# A helical minibinder against a bacterial DNA-binding protein

A tryptophan on a helix, a few residues beyond a run of acidic side chains, was the landmark of this site on a bacterial DNA-binding protein. A 66-residue minibinder met the site with two of its helices.

Target sequence, possibly one domain of the protein: MDEPKMLDCLNKIRQVLKGMITREQVSDWAEIYVSSDDPEIDDDQVWDMLILLSGIDLKDSPHSYLHCADDLNDWIEKYQ

Starting binder: MTEEEFRELYKRVFIAFMDIKGDALKEARKAGFSEEEPKAIAAGIRNAPIGVLEFLRYLHDEEQKQ

This is the structural model for those sequences.
């Protein structure tokens, strides 16, 4: 069973916040599903979260991510 | 507009473009496009918020001159 659940998405964010994985790694993971021919994501909230995660590594300058740690915590609070 | 207010606006723009990305991917698949077209759409939309931020900052700076 490879279909992600909301908990899988939220745990990826938590791992980023703990420094265990990079934002680029989470974006690559999410992109596997959102750009797949047959993503098999039936939960619209999980789909919306995967779409957000595909942009988690966007930068607002060469040295700064757009979303800081507080913003990522807000994402968790919104969907948990 | 303060810098804090501007960053909040930009985050709202990001959310809007992510929603558009999701809708565009769904519509492309409904229209019968496959693998490469959805990926090109996703890549093109992913970077759009950066350009919008630069444009809005330009407008903000121009208003400060008036």
């Amino acid at each position: 069973m490879d279909e992600p659940k909301m908990l899988d998405c939220l745990n990826k964010i938590r791992q980023v916040l703990k420094g265990m994985i990079t934002r680029e790694q989470v974006s690559d993971w999410a992109e596997i599903y959102v750009s797949s021919d047959d993503p098999e994501i039936d939960d619209d909230q999980v789909w919306d979260m995967l779409i957000l995660l595909s942009g988690i590594d966007l930068k607002d300058s060469p040295h700064s991510y757009l979303h800081c740690a507080d913003d990522l915590n807000d994402w968790i609070e919104k969907y948990q | 507009m303060t810098e804090e207010e501007f960053r909040e606006l930009y985050k709202r723009v990001f959310i809007a473009f992510m929603d558009i990305k999701g809708d565009a991917l769904k519509e492309a698949r409904k229209a019968g496009f496959s693998e490469e077209e959805p990926k090109a759409i996703a890549a093109g939309i992913r970077n759009a918020p950066i350009g919008v931020l630069e444009f809005l900052r330009y407008l903000h700076d121009e208003e400060q001159k008036q």

All structures and shifts in binding described here came from computation, and none from measurement. Each design made one edit to the incumbent, the best binder up to that point.

## Around the target's W47 and D57

Against the target, L25->F made for a worse predicted binder. On the binder's first helix, L25 had rested against the target's V34 and W47, whereas the phenylalanine variant could not be placed reliably. The rigid ring may have been too bulky for a space that suited leucine.

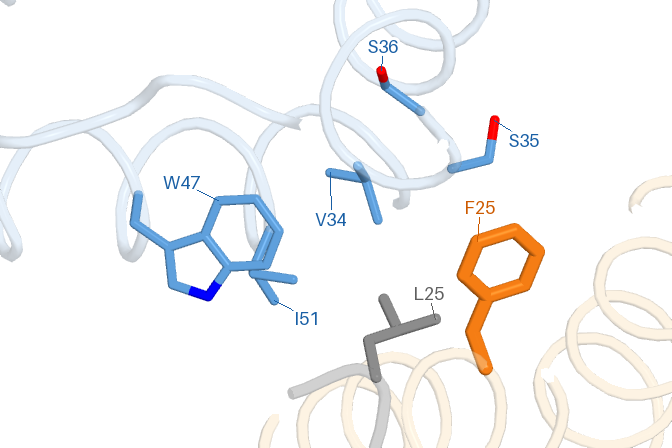
L25->F beside the target's V34, W47 and I51, with the old side chain gray, the new one orange and target residues blue. Only one of the repeated predictions is pictured each time, with dashes for its possible hydrogen bonds; the description keeps to bonds found in a majority of the models.

In this binder, R46->E reduced predicted binding. From the second helix, R46 had formed a salt bridge with the target's D57, hydrogen-bonded to the backbone of S54 and leaned on L58. The variant had no dependable bound structure, plausibly because glutamate and D57 repelled each other.

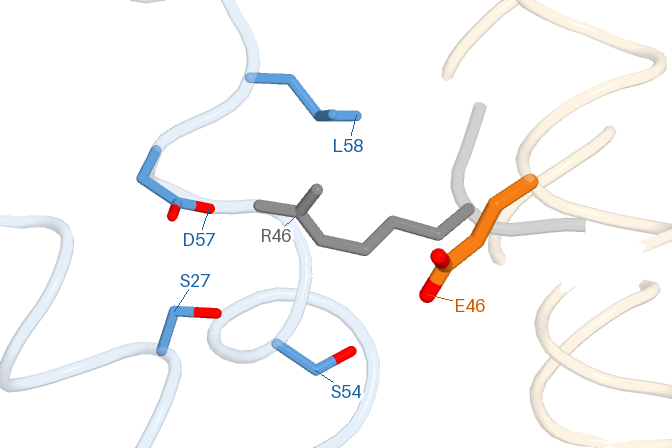
R46->E, laid onto the earlier design's pose, with the target's S27, S54, D57 and L58.

R29->S, when placed in the incumbent, left computed binding about where it was. The arginine had reached from the first helix to hydrogen-bond with the target's backbone at V34 and S36, while serine touched P39 instead. Those bonds appeared dispensable, but the edit was not kept.

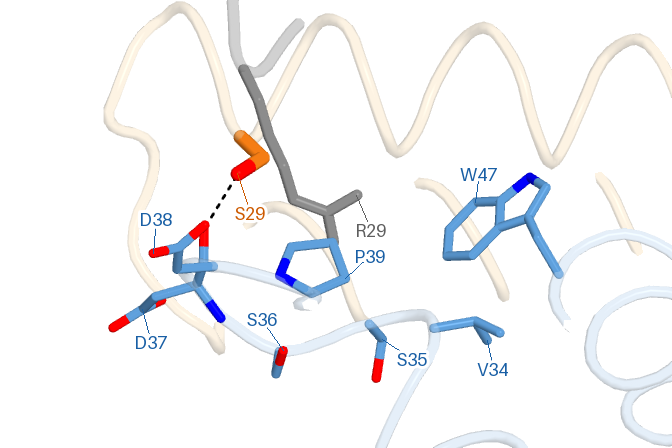
R29->S with the target's W47 and the stretch from V34 to P39.

A worse binder was predicted from G22->M. This first-helix glycine had only grazed the target's W47 and I51, and with methionine the binding mode became uncertain. Having no side chain, glycine probably allowed a close approach that methionine obstructed.

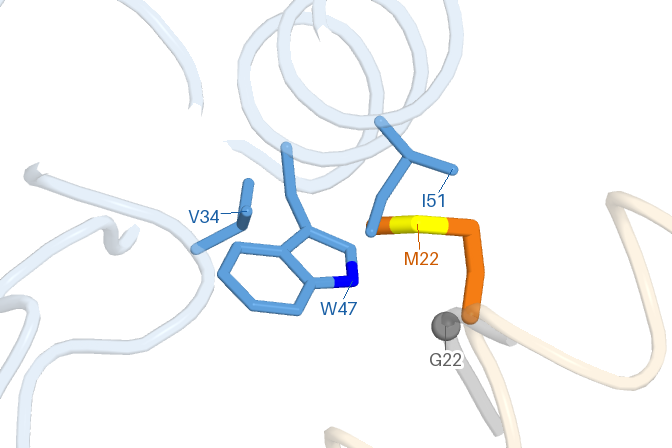
G22->M, superimposed on the earlier design's pose, with the target's V34, W47 and I51.

## The edges of the interface

On the second helix, A42->Y lowered modelled binding. Alanine had made glancing contact with the target's E31, and the tyrosine variant gave no trustworthy complex. Here too, light contact may have concealed a lack of room.

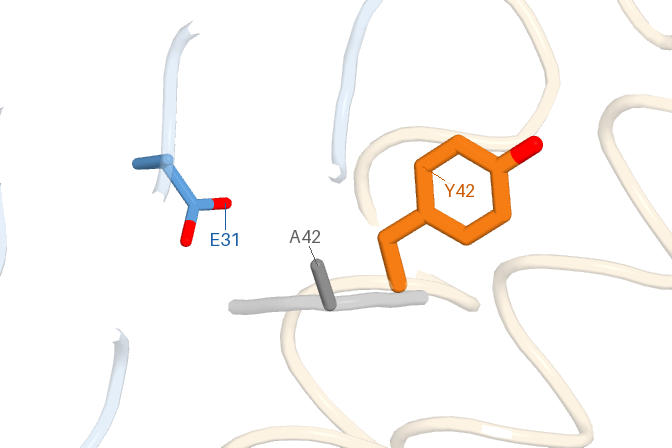
A42->Y, laid onto the earlier design's pose, beside the target's E31.

Placed in the incumbent, Y10->V left predicted binding essentially unmoved and was set aside. On the first helix, tyrosine had lain against the target's D60 and L66, and valine retained only L66. The aromatic ring and its hydroxyl seemed unnecessary.

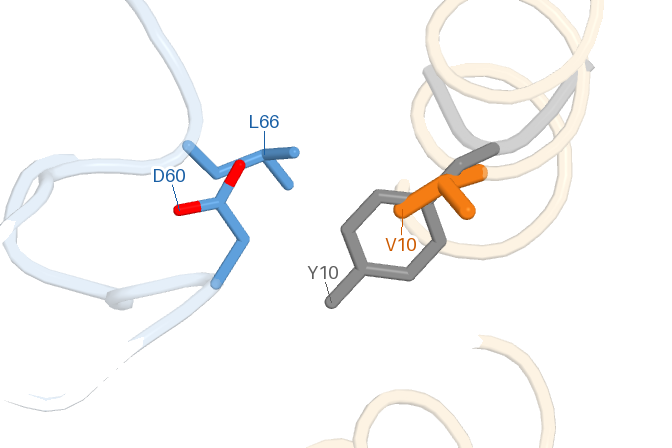
Y10->V with the target's D60 and L66.

Against the target, R29->I made for a poorer binder in the prediction. Where arginine had bonded to the target's backbone at V34 and S36, isoleucine yielded no clear arrangement. Since serine had been tolerated, lost hydrogen bonds were an insufficient explanation; a branched, nonpolar side chain perhaps fitted badly beside this polar loop.

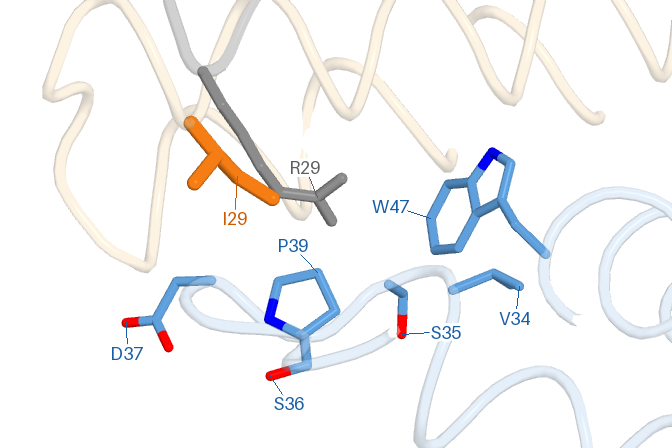
R29->I with the target's V34, S36, D37 and P39.

In this binder, K39->Y weakened computed binding. The second-helix lysine had merely brushed the target's S35, and the variant's position on the target was unresolved. So slight a contact did not explain the loss.

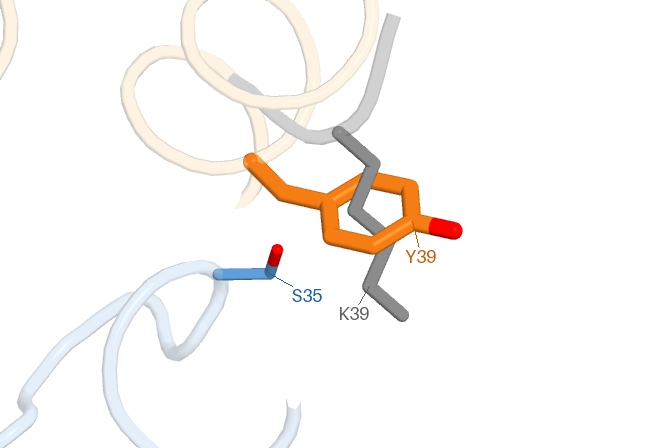
K39->Y next to the target's S35.

## The nonpolar face of the first helix

F14->N, when introduced into the incumbent, shifted predicted binding unfavorably. F14 had nestled among the target's G55, L58, L66, H67 and W75, and with asparagine no convincing complex emerged. A small polar amide was presumably a poor filling for this largely hydrophobic pocket.

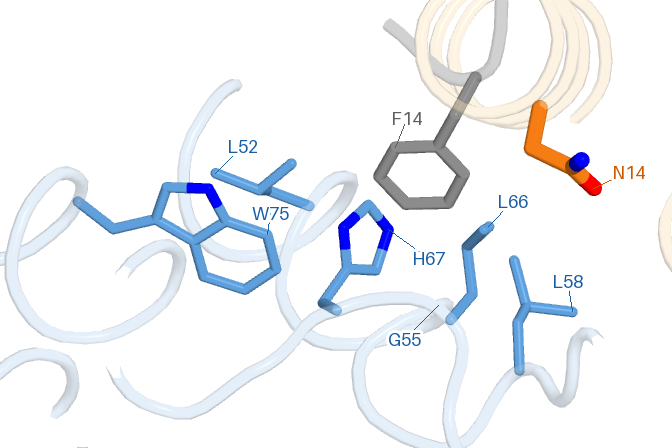
F14->N among the target's L52, G55, L58, L66, H67 and W75.

M18->E made for a worse modelled binder. One turn along from F14, methionine had covered the target's I51, but the glutamate variant could not be positioned with confidence. Stripping water from a carboxylate to set it against hydrocarbon is costly, which likely accounted for the result.

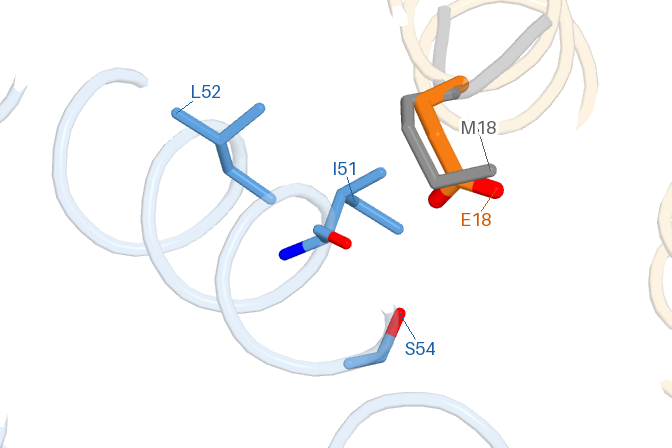
M18->E with the target's I51, L52 and S54.

In the same binder, F14->W reduced expected binding. Phenylalanine's seat between the target's L58, L66, W75 and their neighbors gave way to an ill-defined complex. Taken with the asparagine result, this suggested a pocket selective for size and shape as well as nonpolar character.

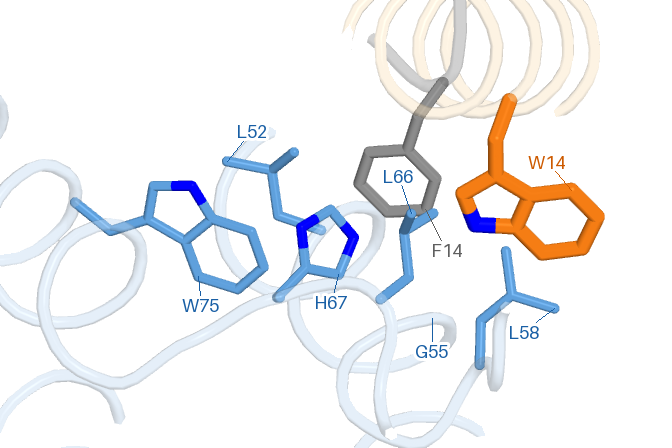
F14->W among the target's L52, G55, L58, L66, H67 and W75.

Y10->L, placed in the incumbent, shifted predicted binding favorably, and this design replaced the starting one. Like valine, leucine kept the contact with the target's L66 and gave up that with D60. Elsewhere, the binder's R57 gained a salt bridge to the target's D60, and its R46 a hydrogen bond to the target's S27. Leucine's longer reach may have fitted L66 better than valine's while still leaving D60 accessible.

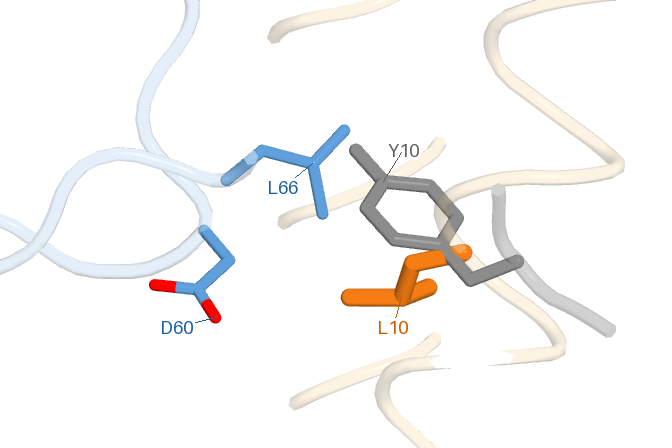
Y10->L with the target's D60 and L66.

## The second helix and the target's loops

Against the target, P38->R made for a far better predicted binder and was carried forward with L10. Proline had scarcely met the target's S35; arginine lay against it, hydrogen-bonded to its backbone and formed a salt bridge with D37. Nearby, the binder's R29 also paired with D37 while releasing the target's V34 and P39, and the binder's E35 rearranged its hold on the loop. Positive charge probably suited this acidic stretch, and removing a helical proline may also have helped.

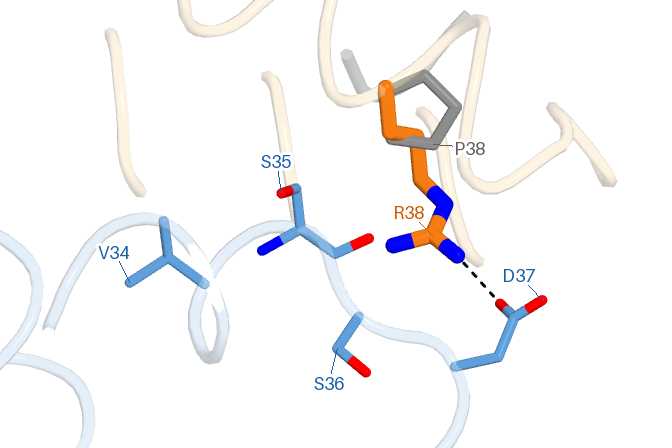
P38->R with the target's V34, S35, S36 and D37.

In this binder, R46->H did not appreciably alter computed binding, so arginine stayed. Its hydrogen bond to the target's S27 and salt bridge with D57 were exchanged for histidine's bond to the S54 backbone and contact with L58. The binder's I50 also replaced its L53 against L58, and its K39 settled on the target's S35. The salt bridge thus seemed replaceable, although glutamate had not been tolerated here.

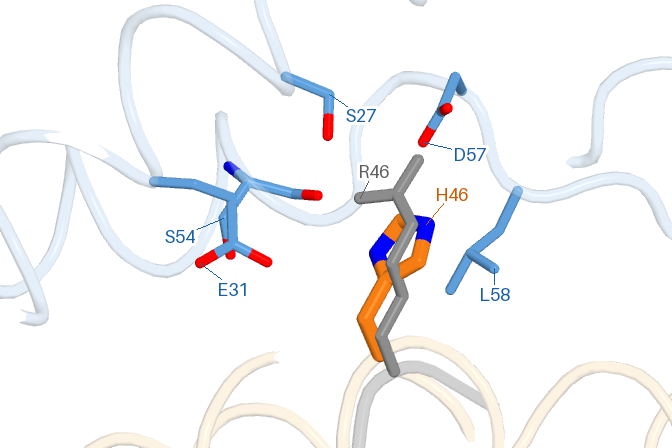
R46->H with the target's S27, S54, D57 and L58.

P49->L, when added to the incumbent, shifted modelled binding strongly for the better and was retained. Both residues touched the target's L58, but leucine may have covered it more fully, and it restored the backbone hydrogen-bond donor that proline lacks. Farther off, the binder's K26 gained a hydrogen bond to the target's I41 backbone, and its R29 traded the D37 salt bridge for packing and a backbone bond there. The binder's R46 let go of the target's S27, and its L53 of L58, so the benefit may have involved a wider resettling.

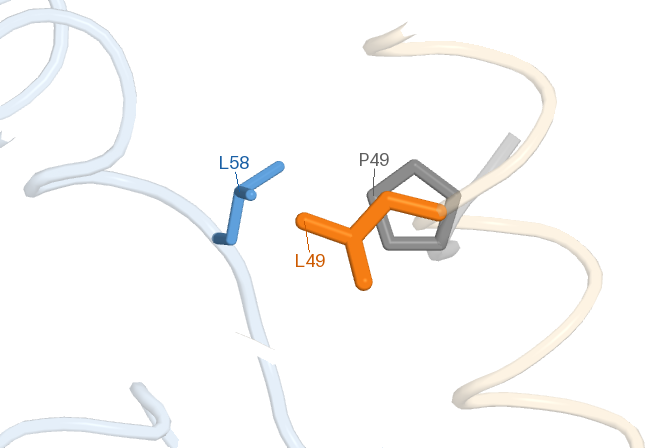
P49->L beside the target's L58.

## The binder's basic side chains

Against the target, R46->K made for a binder predicted to be about unchanged, and it was not adopted. Lysine reproduced arginine's contacts with the target's S54 backbone, D57 and L58, and added a hydrogen bond to S27. Either long, positive side chain apparently served.

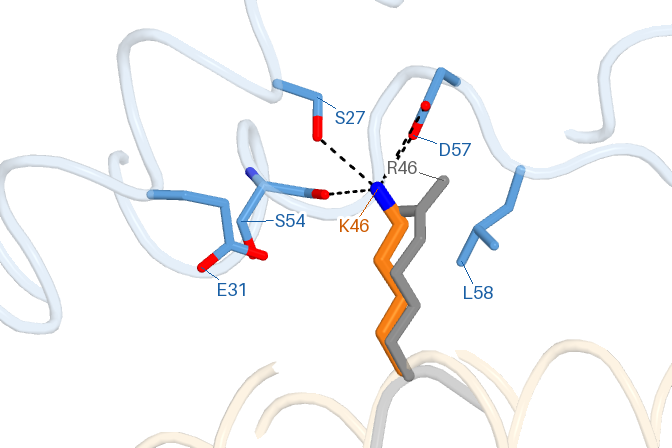
R46->K with the target's S27, S54, D57 and L58.

On the first helix, K26->R made little difference to expected binding, and the incumbent stood. Arginine preserved lysine's bond to the target's I41 backbone and its contact with W47, while adding a salt bridge to D44. Surface ion pairs compete with water, which may be why this one brought no clear gain.

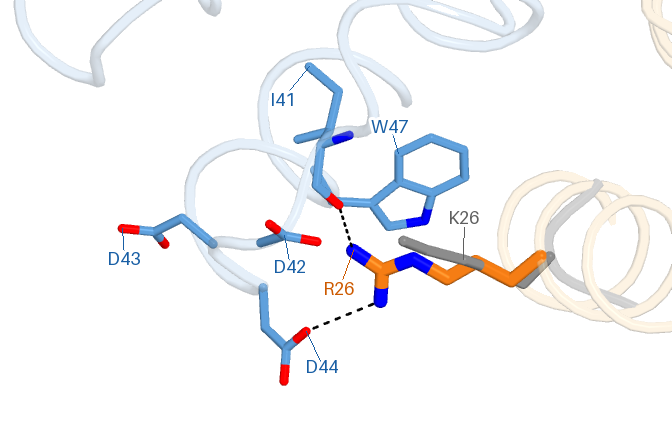
K26->R with the target's I41, D44 and W47.

## The interface as a whole

The best design overall combined Y10->L, P38->R and P49->L, and was predicted to bind far better than the start, with a confidently modelled interface.

Final binder: MTEEEFRELLKRVFIAFMDIKGDALKEARKAGFSEEERKAIAAGIRNALIGVLEFLRYLHDEEQKQ

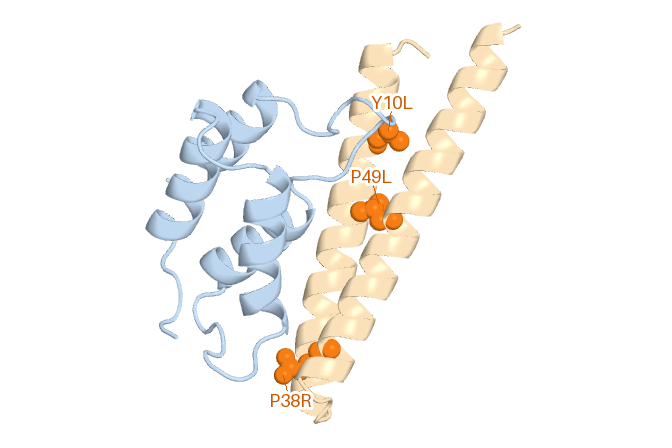
The final complex, with the target pale blue, the binder pale orange and side chains that differ from the start as orange spheres.

The predictions favored nonpolar side chains of closely matched size along the binder's first helix: leucine at 10 against the target's L66, phenylalanine at 14 in the pocket by W75, methionine at 18 over I51 and L52, and leucine at 25 against V34 and W47. On the second helix they favored leucine over proline at 49, facing the target's L58.

Around these, they favored arginine at 38 beside the target's S35 and D37, and accepted arginine, lysine or histidine at 46, either lysine or arginine at 26, and arginine or serine at 29. The binder's K11 and K21 paired with the target's D71 and E31, respectively, though neither was varied. The predictions disfavored glutamate at 18 or 46, asparagine or tryptophan at 14, isoleucine at 29, and added bulk at 22, 25, 39 or 42. The preferred binder offered this target a snug hydrophobic center and a basic rim facing its acidic loops.